Client: What surface of the target does this nanobody cover?

Consultant: A largely helical patch on a DUF1841 family protein from Pelagicoccus enzymogenes, with nonpolar side chains in the middle and charged ones at the edge. Structures and outcomes alike come from computer prediction, not from an assay.

Client: Here is the target: MEENPRAKAAILEAVREQISSPESPYVGEHYKRLLDSGHDEQEVLELLGSVLAAEMWEISVQGRAFNEAQYIDRLAQLPDTSWMDEA

And the starting nanobody: QVQLQESGGGLVQAGGSLRLSCAASGHTSSIRMVGWFRQAPGKEREFVGAIILAPPVKSYADSVKDRFTISRDNAKNTVYLEMNNLKPEDTAVYYCAAGGRVSLDSDDESLYDYWGQGTQVTVSS

Folding the sequences together gives this model.
Amino acid sequence: MEENPRAKAAILEAVREQISSPESPYVGEHYKRLLDSGHDEQEVLELLGSVLAAEMWEISVQGRAFNEAQYIDRLAQLPDTSWMDEA
Amino acid sequence: QVQLQESGGGLVQAGGSLRLSCAASGHTSSIRMVGWFRQAPGKEREFVGAIILAPPVKSYADSVKDRFTISRDNAKNTVYLEMNNLKPEDTAVYYCAAGGRVSLDSDDESLYDYWGQGTQVTVSS
């Protein structure tokens, strides 16, 4: 999954596209929220990227369908990423 | 199985716009990604852009970024490639392709199991 610099760059580029896309308006909403609360842009992109990477990993490795409600909930929890530690 | 049909190609002057359509039929619920590729005479086929349907993610080749947009209409099982500010270098046969796997390595042709027949785009100066 995200095991090297190319994988990280691909995630961050995907997030940049999500921010401006009308198909993922919730990503743009949380991008703005996190900037407004004082995080710098690189930090915000990495936080958003962690949610996307987890979703991609779970779809690819665990064989589940995309869970939009959970995705949006994880975005809303940012900058808290404690959901990543749960099993 | 899935069948793909491109349409919307044609002749256009440089600076103009075209919108290509990729209509899917058959077992379309298995489609997770749709990509656009193009091939000019004497050149290798190259990646243009792709959309992962869920989670919704789009990607584009650097040469077309900011000029081309991919969108979709789920009700019609159709993905579009909107091409703006066209250049003679964009002249090619454009193919849509679909696959059942989700990956950010969207330019990897092995991800795409189904391919359309192609539609010609010719951009004159």

Numbering is sequential along each chain. Each step swaps binder residues in the reference, the best design so far, and the contacts I list are target residues.

The first step takes alanine 54 to valine, valine 57 to phenylalanine and leucine 104 to phenylalanine. Ala54 rests on Phe66; Val57 on Ala14, Gln18 and Leu52; Leu104 on Ala10, Ile11, Ala14 and Met56. Would you estimate that this improves, impairs or maintains binding?

Consultant: It likely impairs it severely, and no reliable complex emerges. All three side chains grow, so crowding is plausible.

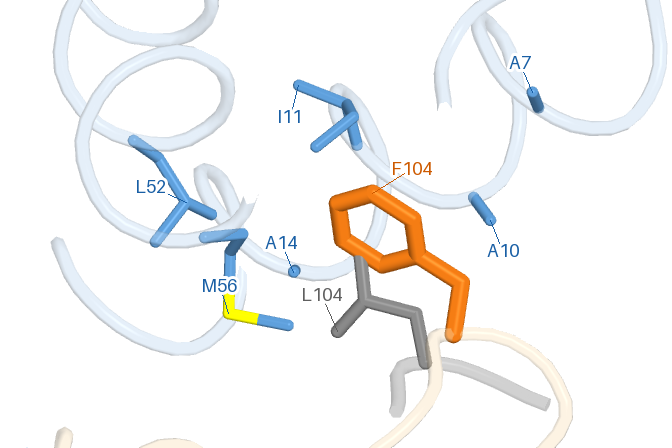
Leucine 104 to phenylalanine, laid onto the earlier pose near target Ala10, Ile11 and Met56, with the old side chain gray, the new orange and target residues blue. Each close-up shows one of several predicted models, with close polar atoms joined by dashes; the text follows the consensus of the predictions, so the two can differ.

Client: Next come proline 55 to phenylalanine, valine 102 to tryptophan and serine 103 to aspartate. Pro55 lies against Leu52, Met56 and Phe66; Val102 contacts Met56, which Ser103 only grazes. Is this expected to enhance or reduce affinity?

Consultant: It is expected to reduce it sharply, with no dependable placement. Two large rings and a charge may overload the space around the target's Met56.

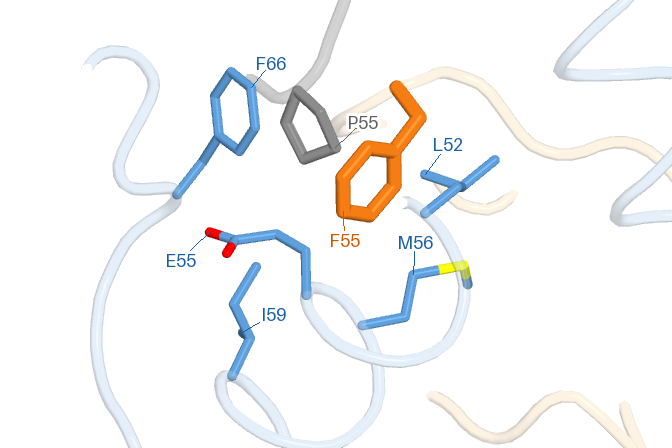
Proline 55 to phenylalanine, with target Leu52, Met56 and Phe66.

Client: Take serine 103 to aspartate with leucine 104 to glutamate, where both old residues reach Met56. How does predicted binding change?

Consultant: It erodes badly, and the docking becomes uncertain. Leu104 covers nonpolar surface, where a carboxylate would probably shed water without finding a partner.

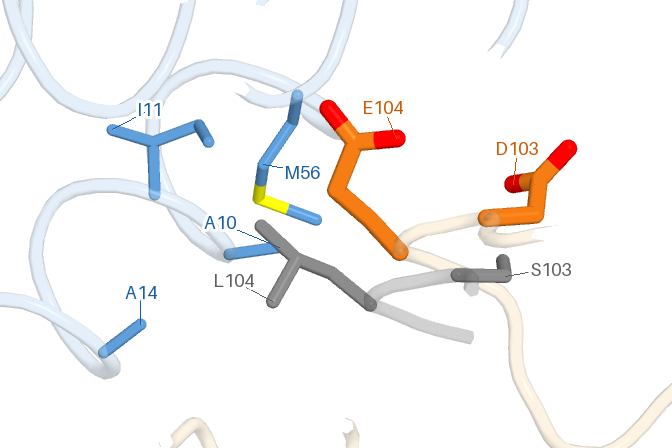
Leucine 104 to glutamate and serine 103 to aspartate, with target Ala10, Ile11, Ala14 and Met56.

Client: With alanine 54 to serine and serine 103 to asparagine, beside Phe66 and Met56 respectively, is the variant predicted to bind more or less avidly?

Consultant: Far less avidly, the prediction says, with no settled position. The old contacts don't explain why such modest swaps cost so much.

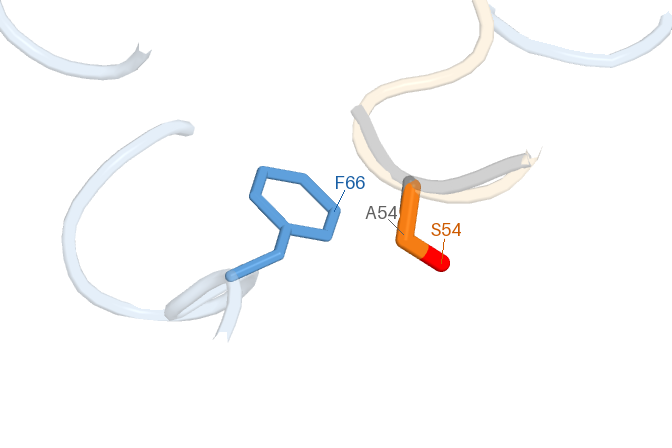
Alanine 54 to serine, with target Phe66.

Client: What is your estimate for proline 55 to leucine, serine 103 to valine and leucine 104 to glycine? All three old residues border Met56.

Consultant: They likely impair binding greatly, leaving no trustworthy complex. Glycine removes a nonpolar side chain, and losing proline may loosen CDR2, the second binding loop.

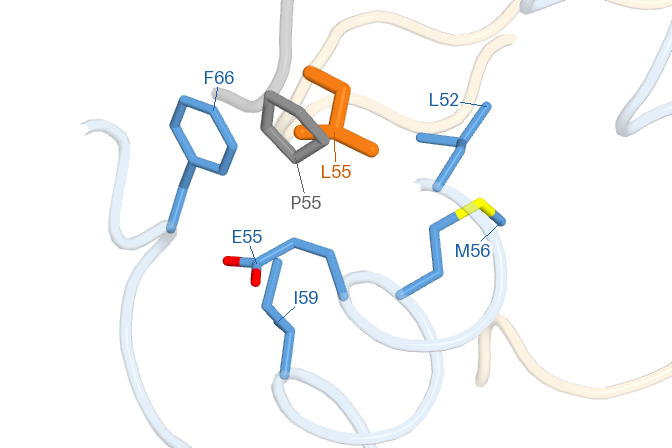
Proline 55 to leucine, with target Leu52, Met56 and Phe66.

Client: Now proline 56 to valine and leucine 104 to isoleucine. Pro56 touches Glu23, Ser24 and Phe66, and its backbone hydrogen-bonds to Gln18; Leu104 fills its nonpolar patch. Enhancing or reducing?

Consultant: Expected to be reducing. Val56 only brushes the target's Gln18 and Glu23, while Ile104 reaches Ala7 but leaves Ala14 and Met56. Binder Val57 loses Gln18, and binder Asp107 gains a salt bridge to Arg6, which apparently cannot offset the lost packing.

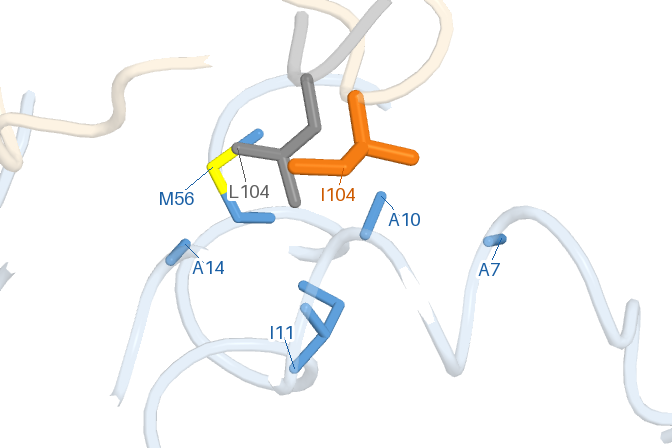
Leucine 104 to isoleucine, with target Ala7, Ala10, Ile11, Ala14 and Met56.

Client: What happens to modelled binding with proline 55 to tyrosine and valine 102 to serine? Both old residues press on Met56.

Consultant: It erodes heavily, and the nanobody finds no clear seat. Both swaps bring hydroxyls toward a greasy surface, and tyrosine may also distort the loop.

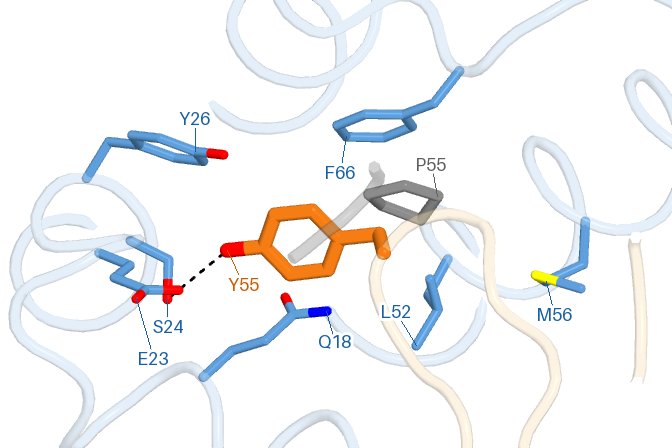
Proline 55 to tyrosine, with target residues including Leu52, Met56 and Phe66.

Client: Consider isoleucine 51 to asparagine and valine 57 to isoleucine. Ile51 skims Glu23; Val57 meets Ala14, Gln18 and Leu52. More or less avid in the prediction?

Consultant: More avid, as predicted, so this becomes the reference. Asn51 has no lasting contact, and Ile57 sits on the target's Ala14 and Leu52. Binder Pro55 loses Leu52, and Pro56 loses Ser24 and its bond to Gln18. Isoleucine's extra carbon may fill the nonpolar site better, but the contacts don't explain the gain, and neither swap is isolated.

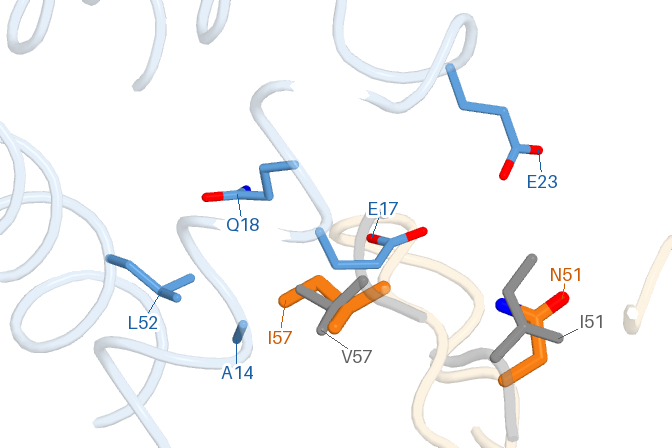
Valine 57 to isoleucine and isoleucine 51 to asparagine, with target Ala14, Gln18, Glu23 and Leu52.

Client: Estimate the effect of asparagine 51 to isoleucine, proline 56 to glutamine and aspartate 108 to isoleucine. Only Pro56 has a steady contact, with Glu23.

Consultant: They likely impair binding greatly. The binder shifts: Ile108 meets the target's Gly63, Gln56 grazes Glu17, and Ile51 stays clear. Binder Val102 loses Met56, and Leu104 loses Ala10 and Ala14. The new contacts may be poor compensation.

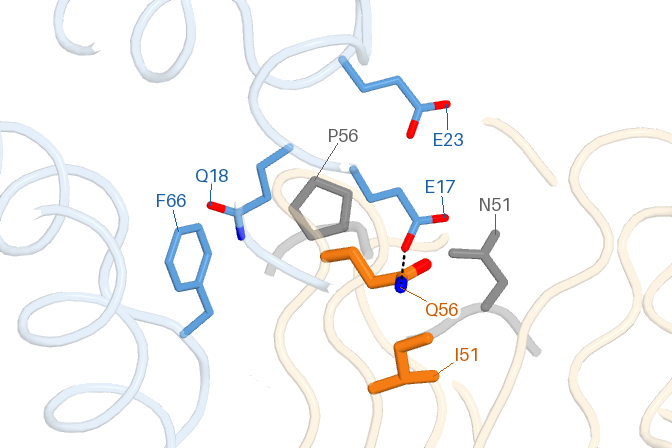
Proline 56 to glutamine and asparagine 51 to isoleucine, with target Glu17, Gln18, Glu23 and Phe66.

Client: Are alanine 54 to valine and serine 103 to arginine, next to Phe66 and Met56, expected to enhance or reduce affinity?

Consultant: They are expected to reduce it steeply, with no credible arrangement. Valine's branching could strain the loop, or arginine could be too large and charged for this spot.

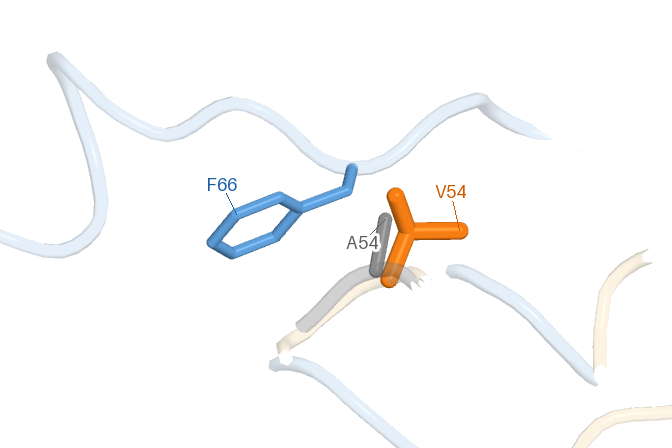
Alanine 54 to valine, with target Phe66.

Client: How do isoleucine 57 to asparagine and valine 102 to tryptophan change predicted binding? Ile57 covers Ala14 and Leu52; Val102 leans on Met56.

Consultant: It erodes drastically, and placement is unresolved. An amide probably suits that nonpolar site poorly, and tryptophan may not fit.

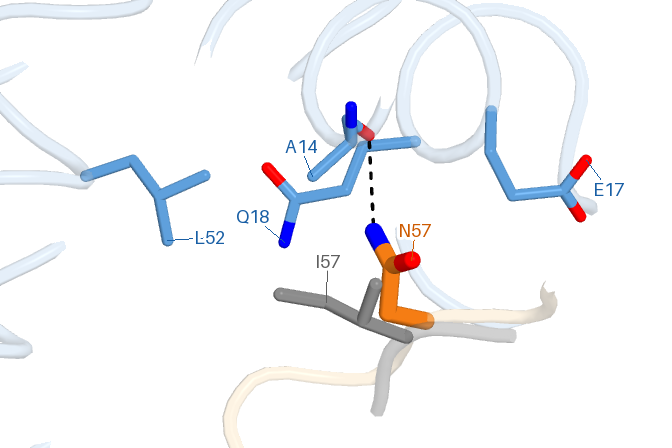
Isoleucine 57 to asparagine, with target Ala14, Gln18 and Leu52.

Client: Try alanine 54 to asparagine, proline 56 to glutamine and valine 102 to threonine. The old residues touch Phe66, Glu23 and Met56, respectively. Is the modelled binding more or less avid?

Consultant: Much less avid, by the prediction. Asn54 keeps the target's Phe66, Gln56 skims Ala14 and Glu17, and Thr102 contacts Met56 and Ile59. Binder Leu104 loses Ala14. Threonine's hydroxyl may be unwelcome between nonpolar side chains.

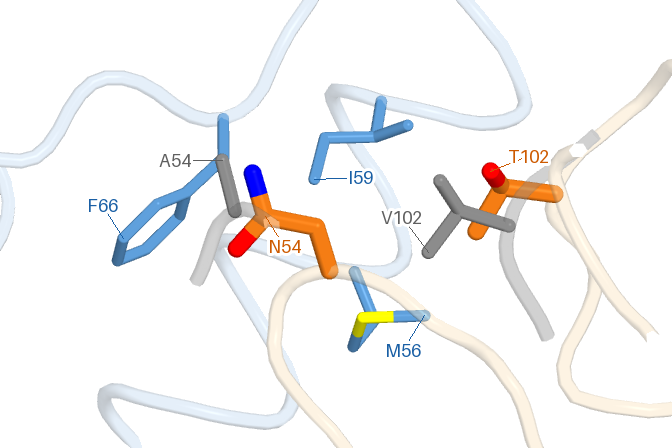
Valine 102 to threonine and alanine 54 to asparagine, with target Met56, Ile59 and Phe66.

Client: And your estimate for alanine 54 to asparagine, proline 56 to glutamine and glycine 99 to alanine? Ala54 and Pro56 touch Phe66 and Glu23; Gly99 has no regular partner.

Consultant: They likely improve binding, giving a new reference. Asn54 holds the target's Phe66, Gln56 brushes Ala14 and Glu17, and Ala99 makes no steady contact. The binder repositions, bringing its Phe47 onto Arg6, Ile52 onto Met56 and Pro55 back onto Leu52. Its Val102 leaves Met56, and Leu104 leaves Ala10 and Ala14.

The previous step shares two swaps, so the difference lies in keeping Val102, adding Ala99, or both. Alanine might stiffen CDR3, the third binding loop.

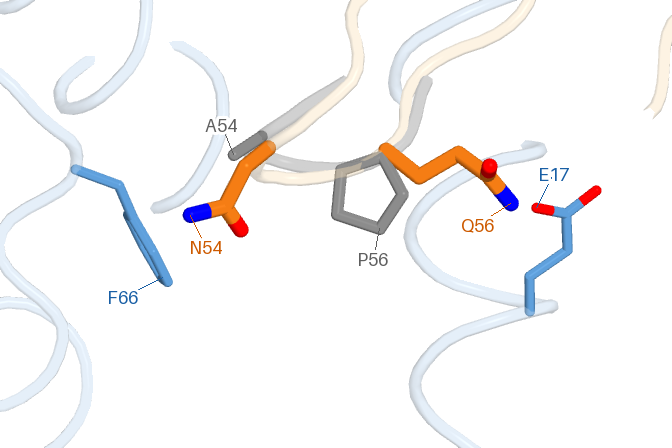
Proline 56 to glutamine and alanine 54 to asparagine, with the old binder laid onto the new pose beside target Glu17 and Phe66.

Client: Then asparagine 54 to tryptophan, proline 55 to isoleucine and isoleucine 57 to methionine. Asn54 touches Phe66; Pro55 covers Leu52, Met56 and Phe66; Ile57 now spans Ala10, Ala14, Leu52 and Met56. Enhancing or reducing?

Consultant: Expected to be strongly reducing, with no convincing complex. The new residues are all hydrophobic, which suggests that shape matters as well as greasiness.

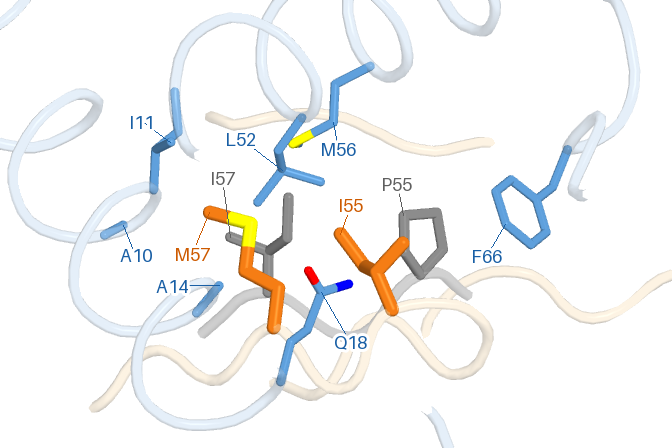
Proline 55 to isoleucine and isoleucine 57 to methionine, with target Ala14, Leu52, Met56 and Phe66.

Client: What about glutamine 56 to leucine, valine 102 to glutamate and aspartate 107 to glutamine? Gln56 grazes Ala14 and Glu17. Val102 now rests on Ile59, with a backbone hydrogen bond to Ser60, and Asp107 pairs with Arg6.

Consultant: Predicted binding erodes severely, and the orientation is uncertain. Neutralizing a salt bridge and putting charge beside the target's Ile59 are both plausible causes.

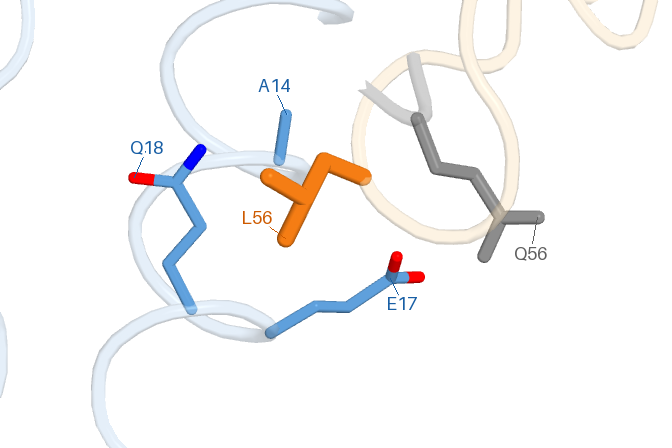
Glutamine 56 to leucine, laid onto the earlier pose near target Ala14, Glu17 and Gln18.

Client: For asparagine 51 to isoleucine and leucine 53 to phenylalanine, neither old residue steadily touches the target. More or less avid in the prediction?

Consultant: Predicted to be more avid, making this the reference. Neither new residue has a steady contact either, so any benefit is presumably indirect, perhaps through support of CDR2. Position 51 is back to its starting residue.

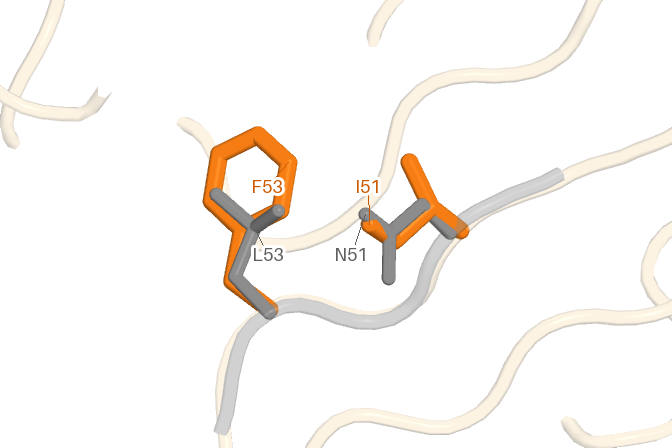
Asparagine 51 to isoleucine and leucine 53 to phenylalanine, with no target residue close enough to draw.

Client: Estimate asparagine 54 to serine with serine 59 to phenylalanine. Asn54 rests on Phe66, and Ser59 on Arg6.

Consultant: They likely maintain binding, so the reference stands. Ser54 only skims the target's Ile59 and Phe66, while Phe59 spreads over Arg6, Ala7 and Ala10. A loss and a gain may cancel, or both swaps may be neutral.

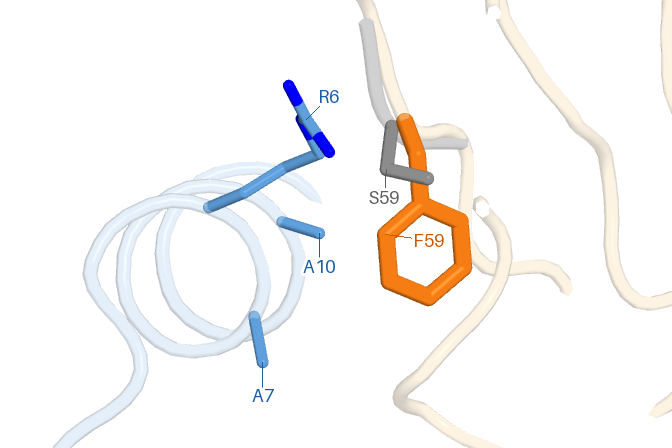
Serine 59 to phenylalanine, with target Arg6, Ala7 and Ala10.

Client: Take isoleucine 52 to methionine, isoleucine 57 to tyrosine and aspartate 107 to tyrosine. Both isoleucines contact Met56, and Asp107 bridges to Arg6. Enhancing or reducing?

Consultant: Expected to be greatly reducing, with no reliable docking. Tyr57 may crowd the center, and Tyr107 cannot supply the negative charge.

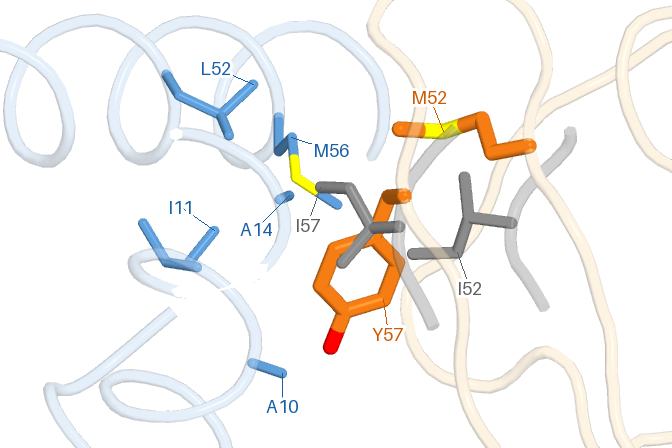
Isoleucine 57 to tyrosine and isoleucine 52 to methionine, with target Ala10, Ala14, Leu52 and Met56.

Client: Which design is best overall?

Consultant: The current reference, predicted to bind far better than the start, with a confidently modelled interface. It carries leucine 53 to phenylalanine, alanine 54 to asparagine, proline 56 to glutamine, valine 57 to isoleucine and glycine 99 to alanine.

Its sequence is: QVQLQESGGGLVQAGGSLRLSCAASGHTSSIRMVGWFRQAPGKEREFVGAIIFNPQIKSYADSVKDRFTISRDNAKNTVYLEMNNLKPEDTAVYYCAAAGRVSLDSDDESLYDYWGQGTQVTVSS

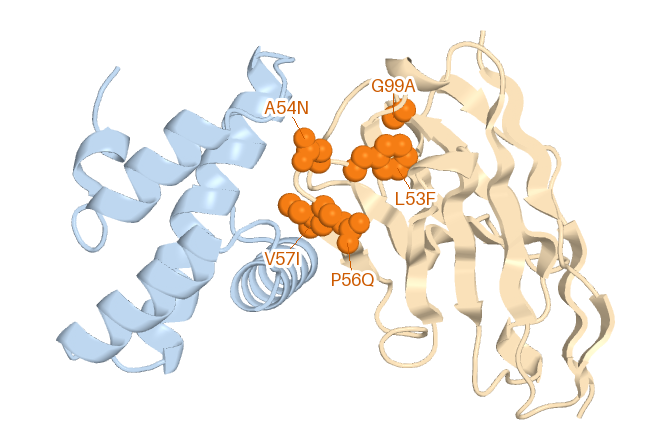
The whole final complex, target pale blue and binder pale orange, with side chains that differ from the start as orange spheres.

Client: So what does this target want from a binder?

Consultant: The predictions favor compact nonpolar side chains around the target's Met56. Binder Ile52, Pro55, Ile57 and Leu104 all touch it, and together also cover Ala7, Ala10, Ile11, Ala14, Leu52 and Phe66. Binder Val102 adds packing on Ile59 and a backbone bond to Ser60, while a modest side chain such as Asn54 suits Phe66.

At the edge, they favor an acidic partner for the target's Arg6, supplied by binder Asp107. The binder's Phe47 and Ser59 also rest on that arginine, its Tyr60 forms a backbone hydrogen bond with it, and its Asp105 hydrogen-bonds to target Asn4.

They disfavor aromatic or polar replacements at binder positions 57, 102 and 104, and replacing Pro55, Ser103 or Asp107. Every swap comes with others, so these warnings rest on combinations, and none is pinned on a single residue.